Round by Round on a Helical Surface: Substitutions in an Antibody Fv

The surface to be covered is a patch of mostly helices, with loops along its edges. A strip of small alanines gives it a greasy, shallow middle, and around that strip sit acidic side chains and several arginines. The protein is a DUF2294 family member from Thermoleophilia, and the binder is an antibody Fv, a heavy and a light variable domain. Every structure and every outcome below is computed, the outcomes resting on how a model rates each interface; nothing is measured.

Target sequence: MQGADVPLEGPDLTEAISAAMIALYARVYDHDRTSAITYINEDVVVCILKDILTSEETRLVAEGLHGAVIDKRVAFQTETEDEFTAAIERLTQRRVVAFMSANQTSPGIASELFFLEPRDPAEPAVSALVDV
Starting binder: VH: EVKLHQSGAELVNPGASVKISCKAPGYIRNFIVTEWVKQRPGHGLEWIGEIFPEKGKTNYNEKFKDKATFTADTSSNTAYMQLSSLTSDDSAVYYCAKRNFVYWGQGTTVTVSS VL: DIELTQSPSSMYASLGERVTITCKASQDVHKVLNWFQQKPGKSPKTLIYHASNLADGVPSRFSGSGSGQDYSLIISSLEFEDMGIYYCLQLLILPLTFGGGTKLELK

Here is the predicted structure of the unmutated complex.
């Protein structure tokens, strides 16, 4: 039989990744307004999370303590790396070879970047995009 | 059609351990996550957990974290689940699956004698 | 944890009948949901992956649909070999969770 495993593609995949990232953030931060959008280009997955700051973090930023807020966000992302990368590997069925995070406090935005192992040219998963 | 091959049935005493194998054919890349599932007679399906073989990362359903231990041998494309301290509640058919459950093993029946 | 509630839990249907089985998730699973058939004494067999994609070797009378929290498996014209138990599974959020199953019996 021909290749049976067809992973999620396109908007379905990016929406699923965004939902998974929001869920991982919600495990730690009691802040329900965080939204996410995900972009995939070739071997790069970028998830942008917006409205990430809690009321407490917003107050700290207003007091000029931006660095402390960023440090705590980096700690969260570092401690959660295995969970972030596992979610991406499960949803994409591709190996994550690198993970990076960036944070901004004004406005409260984070990025979660995943670099994927390049597709094996013999792997049939991409051929469905070629037609017509 | 079965794509994954599991080890054979086990009849074991209470308190013992058993190790179930799940071998994938070579065309399934060895980093692909292996999922483990339990089915007791007359019950539905229950997710035990998963292993990412290349890195050895595991995620356990909290219910099973003290019961199951996952390992993998990437050179043979084989994943393993060890079940410890067996009781009659552990008598079940155990399945492995890969590629978001598109591929299933044939199942391994474990019977814990009373 | 995401709960999946299947309906009905069991049913009887006649050959050639259109059968619909539903799976309701306790929260949005973004189409990351599979359907399986398990015949007596056999391992589960994937019918539909990611809500609506027909798996290789599965007859075209099977289809899946849905989004958000509400998903359906449809058998357009029931065949004798379709007897068994049908399960849904969400794969978005750990722990992965199965529906309780739907037993389909011919008659």
């Amino acid at each position: 039989m021909q290749g049976a495993d067809v992973p999620l593609e396109g908007p379905d995949l990016t929406e699923a990744i965004s939902a998974a990232m929001i869920a991982l953030y919600a495990r730690v931060y009691d802040h329900d307004r965080t939204s996410a959008i995900t972009y995939i280009n070739e071997d790069v997955v970028v998830c942008i999370l917006k409205d990430i700051l809690t009321s407490e973090e917003t107050r700290l930023v207003a007091e000029g303590l931006h660095g402390a807020v960023i440090d705590k966000r980096v700690a969260f992302q570092t401690e959660t790396e295995d969970e972030f990368t596992a979610a991406i590997e499960r949803l994409t069925q591709r190996r994550v070879v690198a993970f990076m995070s960036a944070n901004q406090t004004s406005p409260g935005i984070a990025s979660e970047l995943f670099f994927l192992e390049p597709r094996d040219p013999a792997e049939p998963a991409v051929s469905a995009l070629v037609d017509v | 059609e079965v794509k994954l091959h599991q080890s054979g049935a086990e009849l074991v005493n209470p308190g013992a351990s058993v190790k179930i194998s799940c071998k994938a054919p070579g065309y399934i890349r060895n980093f692909i996550v292996t999922e483990w599932v339990k089915q007791r007679p007359g019950h539905g399906l229950e997710w035990i957990g998963e292993i990412f073989p290349e890195k050895g990362k595991t995620n356990y359903n909290e219910k099973f974290k003290d019961k199951a231990t996952f390992t993998a041998d990437t050179s043979s494309n084989t994943a393993y689940m060890q079940l410890s301290s067996l009781t009659s509640d552990d008598s079940a058919v155990y399945y492995c699956a890969k590629r978001n459950f598109v591929y299933w093993g044939q199942g391994t029946t474990v019977t814990v004698s009373s | 944890d995401i709960e999946l509630t299947q309906s009905p839990s069991s049913m009887y249907a006649s050959l050639g009948e259109r059968v619909t089985i539903t799976c309701k998730a306790s929260q949005d699973v973004h189409k990351v949901l599979n359907w399986f058939q398990q015949k007596p004494g056999k391992s589960p067999k994937t019918l539909i992956y990611h809500a609506s994609n027909l798996a290789d070797g599965v007859p075209s009378r099977f289809s899946g649909s849905g989004s958000g929290q509400d998903y359906s498996l449809i058998i357009s014209s029931l065949e004798f070999e379709d007897m068994g138990i049908y399960y849904c599974l969400q794969l978005l959020i750990l722990p992965l969770t199965f529906g309780g199953g739907t037993k389909l019996e011919l008659k």

Binder residues carry the prefix H: (heavy) or L: (light), and target residues are called target residues. Numbering runs sequentially along each chain, not by an antibody scheme.

In the starting model, the light chain covers the alanine strip: L:Leu92 lies against target Ala16, Ala19 and Ala20, and L:Ile93 against target Ala23. The heavy chain handles much of the charge: H:Glu50 forms a salt bridge with target Arg90, H:Glu54 with target Arg95, and H:Lys55 with target Glu89. Each round tests one or two substitutions on the running best, which at first is this starting design.

Round 1. Logged L:p.Leu92Asp. Predicted affinity for the target: much worsened. This residue sits in the third light-chain loop, where leucine nestles among target Ala16, Ala19 and Ala20. With aspartate, the model no longer settles on a trustworthy placement, so the new side chain's contacts can't be read. The likely reason is that a negative charge is a poor match for a greasy alanine surface. The running best keeps L:Leu92.

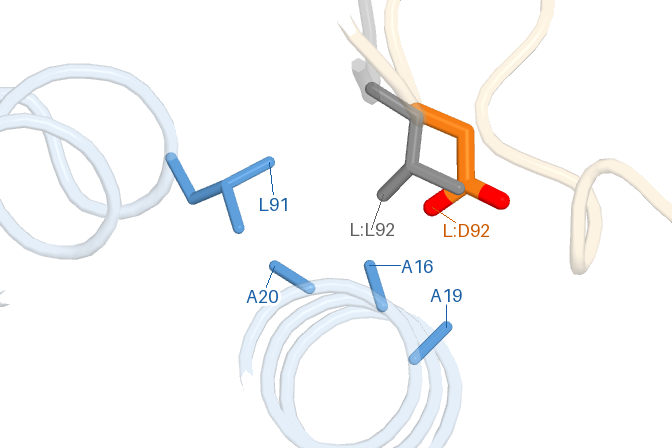
L:p.Leu92Asp near target Ala16, Ala19, Ala20 and Leu91, with the old side chain in gray, the new one in orange and the target in blue. Here and below, any dashes link polar atoms that lie close in one sampled model; the text goes by what most predictions agree on, which may be fewer bonds.

Round 2. Binding to the target under L:p.Leu94Thr is predicted to be improved. Position 94 is two residues further along the same loop. The leucine only grazes target Arg90, whereas the threonine's backbone makes a hydrogen bond to target Arg27. On the heavy chain, H:Ile32 also comes to rest against target Gln93. A small polar side chain may simply suit this charged edge better than a greasy one. L:Thr94 is carried forward, and the design containing it becomes the running best.

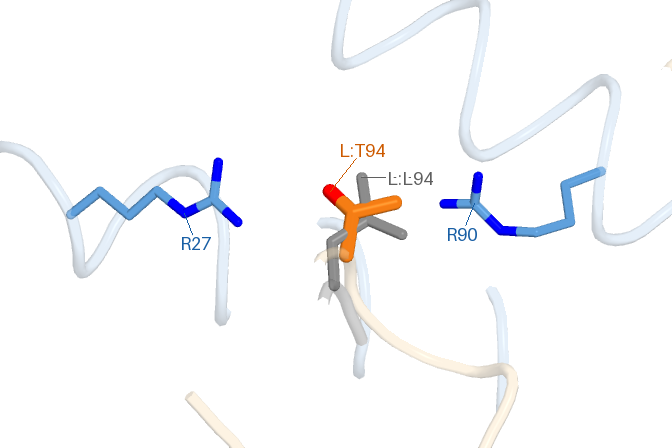
L:p.Leu94Thr near target Arg27 and Arg90.

Round 3. With H:p.Arg29Tyr and L:p.Thr94Gln together, the binder is predicted to bind the target far less tightly. H:Arg29, in the first heavy-chain loop, has a light contact with target Glu123; the tyrosine has no lasting contact at all. At L:94, the backbone hydrogen bond to target Arg27 disappears, and glutamine merely brushes target Ala86 and Arg90. The whole binder also shifts in the model. Glutamine is polar like threonine but bulkier, so size may matter here, though the pair can't show which change does the harm. Neither is kept.

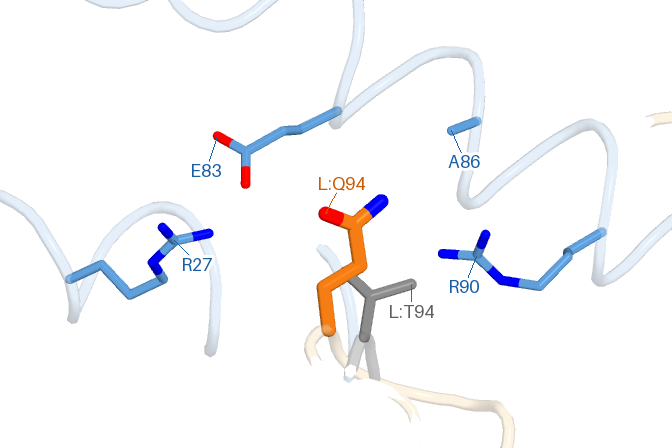
L:p.Thr94Gln near target Arg27, Glu83, Ala86 and Arg90.

Round 4. Consider L:p.Asp56Leu with L:p.Ile93Glu, a pair predicted to worsen binding. L:Asp56, in the second light-chain loop, lightly meets target Ala4 and Asp5, and leucine loses even that. L:Ile93 sits snugly on target Ala23, while glutamate only skims it. The binder shifts again: L:Val32 gains target Ala16, and L:His50 and L:Asn53 gain target Asp12, but L:Leu92 leaves target Ala16, L:His50 leaves target Pro7, and L:Thr94 loses its bond to target Arg27. A charge facing an alanine is a plausible culprit, but the two changes are not separated. Both are dropped.

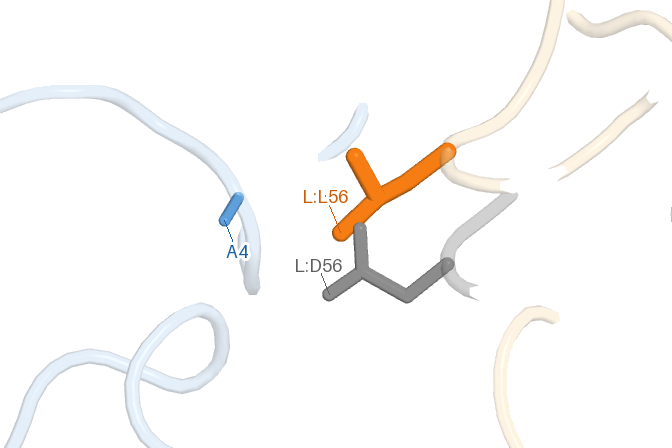
L:p.Asp56Leu near target Ala4.

Round 5. Variant H:p.Lys55Asp plus L:p.His50Tyr -> predicted affinity parity. H:Lys55, in the second heavy-chain loop, uses its side chain to hydrogen-bond the backbone of target Val96. Aspartate there instead places a negative charge close to target Glu89, which should be unwelcome. L:His50 rests on target Pro7 and Leu8 and also hydrogen-bonds the backbone of target Leu8; tyrosine keeps the packing but not the bond. H:Lys57 meanwhile settles against target Ala86. Why these losses cost nothing overall is not explained by the contacts, and one change may be masking the other. The running best stays unchanged.

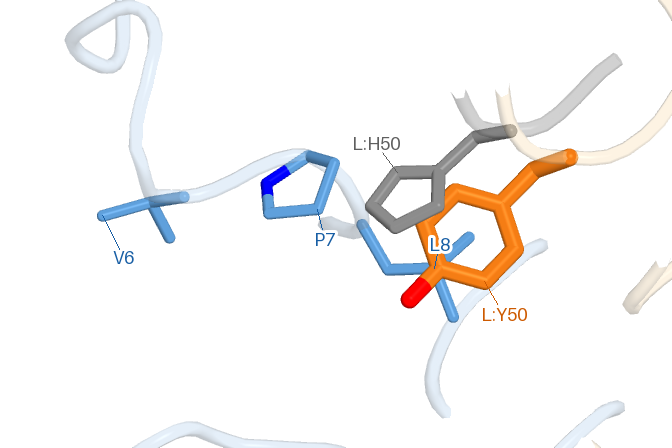
L:p.His50Tyr near target Val6, Pro7 and Leu8.

Round 6. Carrying L:p.Val32Ala, the binder is predicted to bind worse than the running best. L:Val32, in the first light-chain loop, lies against target Leu91. Alanine no longer does, and only just meets target Leu8. New contacts appear nearby, H:Asn100 with target Gln93 and L:Ile93 with target Ala20, yet they don't make up the difference. The simplest inference is that the smaller side chain buries less greasy surface. L:Val32 stays.

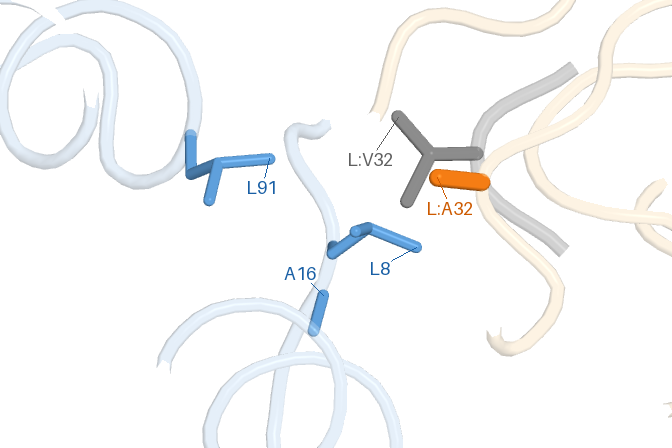
L:p.Val32Ala near target Leu8, Ala16 and Leu91.

Round 7. Logged H:p.Arg99Tyr. Predicted affinity for the target: maintained. This residue is in the third heavy-chain loop. The arginine side chain hydrogen-bonds the backbone of target Asp5 and leans on target Asp5 and Val126. Tyrosine gives that up and lies against target Val6, Pro7 and Gln93 instead. Aromatic packing seems to stand in for the polar contact, one kind of interaction traded for another. With no gain predicted, H:Arg99 remains.

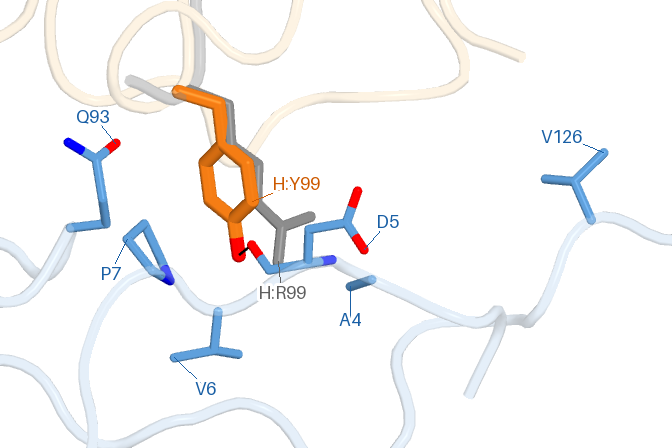
H:p.Arg99Tyr near target Ala4, Asp5, Val6, Pro7, Gln93 and Val126.

Round 8. Binding to the target under L:p.Leu96Glu is predicted to be impaired. L:Leu96, at the end of the third light-chain loop, makes only slight contact with target Arg90. Glutamate forms a salt bridge with that same arginine, which on paper looks like an advance. The contacts therefore don't explain the result. They do carry a warning: a new salt bridge in a model is no guarantee of a better prediction. The leucine is retained.

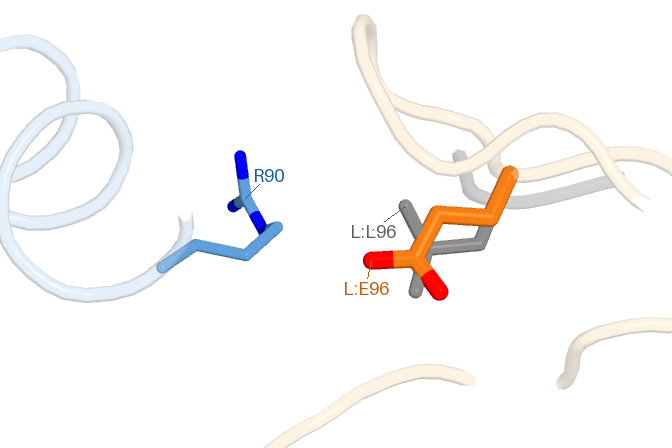
L:p.Leu96Glu near target Arg90.

Round 9. With H:p.Glu50Val, the binder is predicted to bind the target less tightly. H:Glu50, in the second heavy-chain loop, holds target Arg90 through a salt bridge, and valine can only touch that arginine lightly. H:Glu35 steps in with a salt bridge of its own to target Arg90, but H:Ile32 loses its place on target Gln93. An uncharged side chain facing an arginine probably wastes the chance to pair opposite charges, and the substitute partner doesn't fully compensate. H:Glu50 stays.

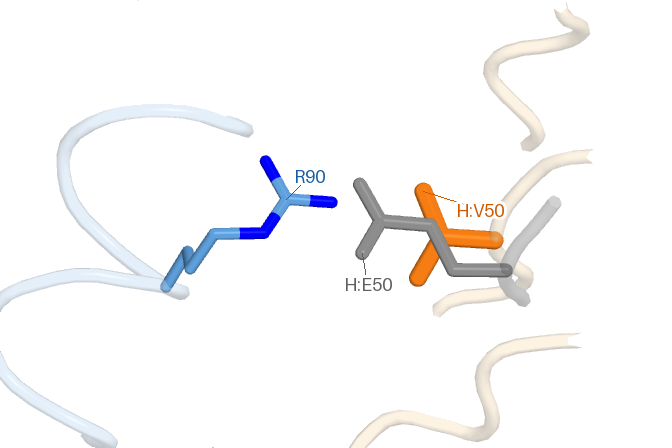
H:p.Glu50Val near target Arg90.

Round 10. Consider H:p.Lys57Thr with H:p.Asn59Ile, a pair predicted to improve binding. Both residues lie at the far end of the second heavy-chain loop. H:Lys57 has a hydrogen bond to target Thr85 and a salt bridge with target Glu89; threonine gives up both and rests against target Asp82. At 59, asparagine and isoleucine alike have only faint contact with target Ala86 and Arg90. Elsewhere, H:Arg29 gains a salt bridge with target Asp120, and L:Asp56 meets target Gly3. The direct contacts don't account for the gain, and the pair leaves open which change matters. Both go forward into a new running best.

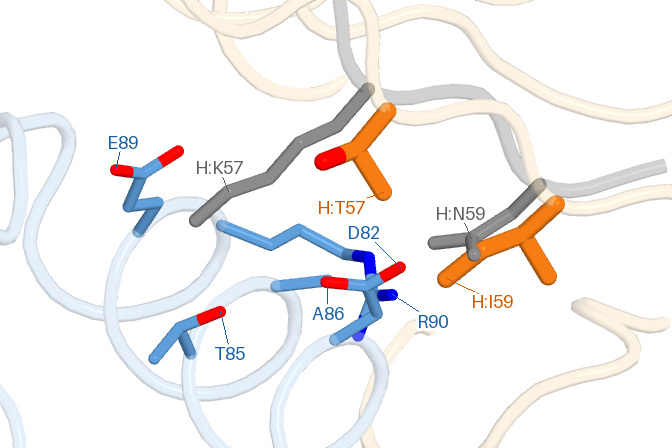
H:p.Lys57Thr and H:p.Asn59Ile near target Asp82, Thr85, Ala86, Glu89 and Arg90.

Round 11. Variant L:p.His50Tyr plus L:p.Ile93Val -> predicted affinity parity. Histidine and tyrosine both rest on target Pro7 and Leu8, so little changes there. At 93, isoleucine sits firmly on target Ala23, while the shorter valine has looser contact with target Ala20 and Ala23. Both swaps keep the general character of the side chain, aromatic for aromatic and greasy for greasy, which may be why the prediction holds level. Neither is adopted.

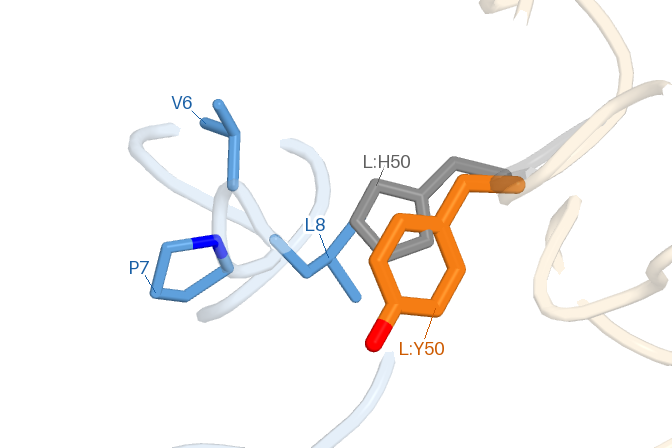
L:p.His50Tyr near target Val6, Pro7 and Leu8.

Round 12. Carrying H:p.Tyr103Leu, the binder is predicted to bind like the running best. H:Tyr103 closes the third heavy-chain loop and has only a glancing contact with target Asp5. Leucine exchanges it for an equally slight one with target Val126. A side chain that contributes so little contact probably has little to lose. The tyrosine stays.

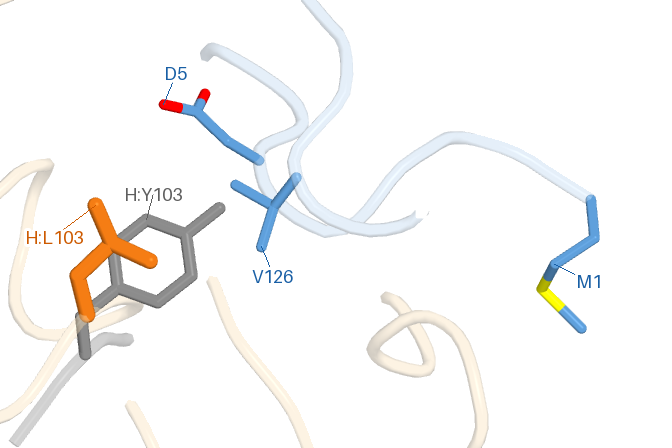
H:p.Tyr103Leu near target Met1, Asp5 and Val126.

Round 13. Logged H:p.Arg29Gln with H:p.Lys55Tyr. Predicted affinity for the target: much worsened. In the running best, H:Arg29 forms a salt bridge with target Asp120 and H:Lys55 forms one with target Glu89. Glutamine finds no stable partner, and tyrosine lies against target Arg95 instead. The binder shifts, and H:Ile32 loses target Glu89, Gln93 and Arg94. Removing two positive charges that face acidic residues plausibly hurts, but the shares of blame can't be divided. Both original residues remain.

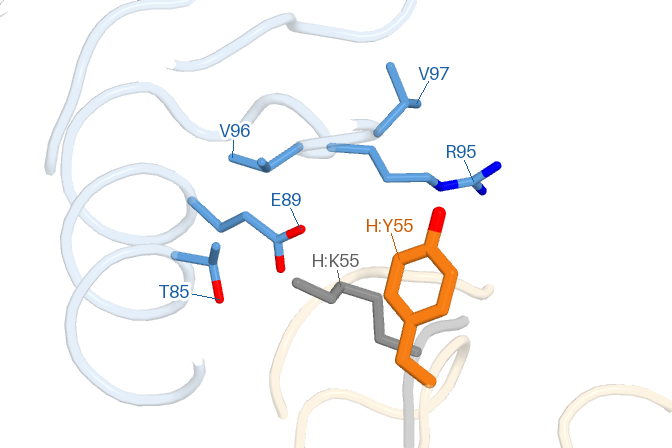
H:p.Lys55Tyr near target Thr85, Glu89, Arg95, Val96 and Val97.

Round 14. Binding to the target under H:p.Asn30Trp is predicted to be preserved. H:Asn30, in the first heavy-chain loop, has no lasting contact with the target. Tryptophan reaches target Leu129 and lies against it, but the neighboring salt bridge between H:Arg29 and target Asp120 is lost. The new greasy contact may be offset by that loss. The asparagine is kept.

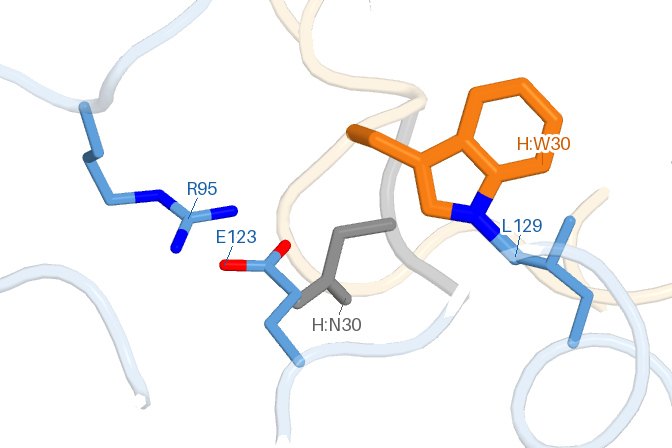
H:p.Asn30Trp near target Arg95, Glu123 and Leu129.

Round 15. With H:p.Val33Gln, the binder is predicted to bind the target more tightly. H:Val33, also in the first heavy-chain loop, just reaches target Gln93, and glutamine turns that into a hydrogen bond. Three contacts vanish elsewhere: H:Arg29 with target Asp120, H:Val102 with target Ala4, and L:Asp56 with target Gly3. A polar side chain opposite a polar one is a sensible match, and it seems to outweigh those losses. H:Gln33 is carried forward in a new running best.

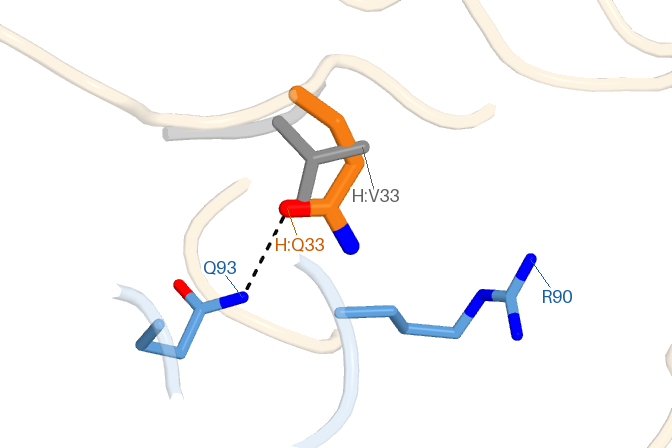
H:p.Val33Gln near target Arg90 and Gln93.

Round 16. Consider H:p.Phe52His, which is predicted to worsen binding. H:Phe52, in the second heavy-chain loop, lies across target Ala86 and Glu89. Histidine makes a hydrogen bond to target Glu89 but gives up the packing. The binder shifts: H:Phe31 gains target Arg95, H:Gln33 gains target Glu89 and H:Arg99 gains target Asp5, while H:Ile32 loses target Glu89, Gln93 and Arg94. The smaller, more polar ring probably covers the greasy part of this spot less well. H:Phe52 stays.

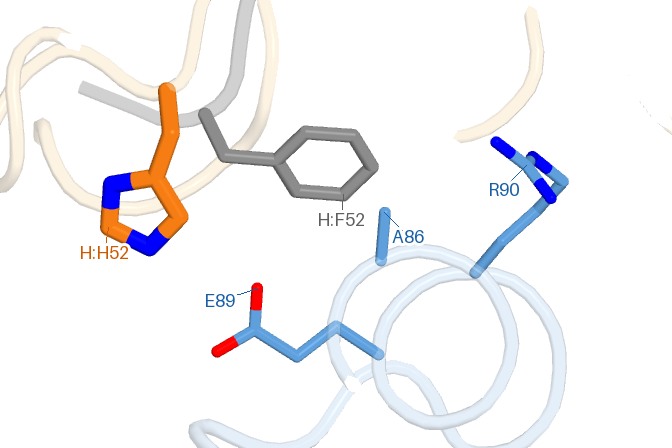
H:p.Phe52His near target Ala86, Glu89 and Arg90.

The overall best is therefore the design from round 15. It differs from the start by L:p.Leu94Thr, H:p.Lys57Thr, H:p.Asn59Ile and H:p.Val33Gln, and its predicted binding is far better than the starting design's.

Final binder: VH: EVKLHQSGAELVNPGASVKISCKAPGYIRNFIQTEWVKQRPGHGLEWIGEIFPEKGTTIYNEKFKDKATFTADTSSNTAYMQLSSLTSDDSAVYYCAKRNFVYWGQGTTVTVSS VL: DIELTQSPSSMYASLGERVTITCKASQDVHKVLNWFQQKPGKSPKTLIYHASNLADGVPSRFSGSGSGQDYSLIISSLEFEDMGIYYCLQLLITPLTFGGGTKLELK

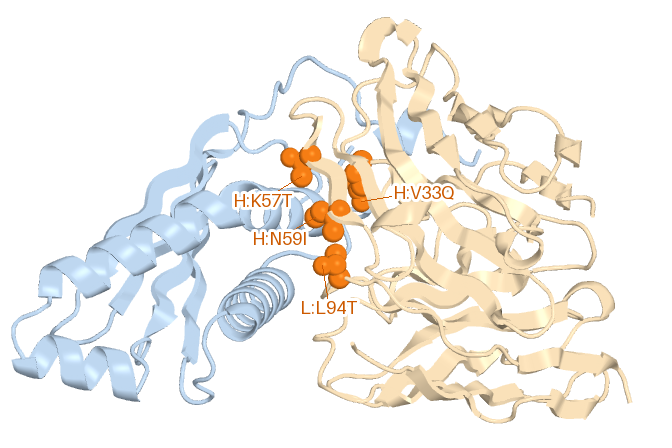
The whole final complex, with the target in pale blue, the binder in pale orange and the side chains that differ from the start as orange spheres.

What does this target want from a binder? On the alanine strip and target Leu91, the predictions favor greasy light-chain side chains: leucine at L:92 and valine rather than alanine at L:32. At L:93, isoleucine or valine looks suitable, while glutamate appears only in a losing pair. Aspartate at L:92 is the clearest thing to avoid. At L:94, small, polar threonine is favored over leucine, and probably over glutamine.

On the heavy chain, the predictions favor glutamate at H:50 facing target Arg90, phenylalanine at H:52 over target Ala86, and glutamine at H:33 beside target Gln93. Threonine at H:57 and isoleucine at H:59 are favored as a pair only. H:Arg29 and H:Lys55 remain uncertain, since every substitution there was made alongside another. H:30, H:99 and H:103 tolerate the changes tried, and L:50 appears to accept tyrosine. Finally, charge should be added with care: glutamate at L:96 gains a salt bridge with target Arg90 and is still predicted to bind worse.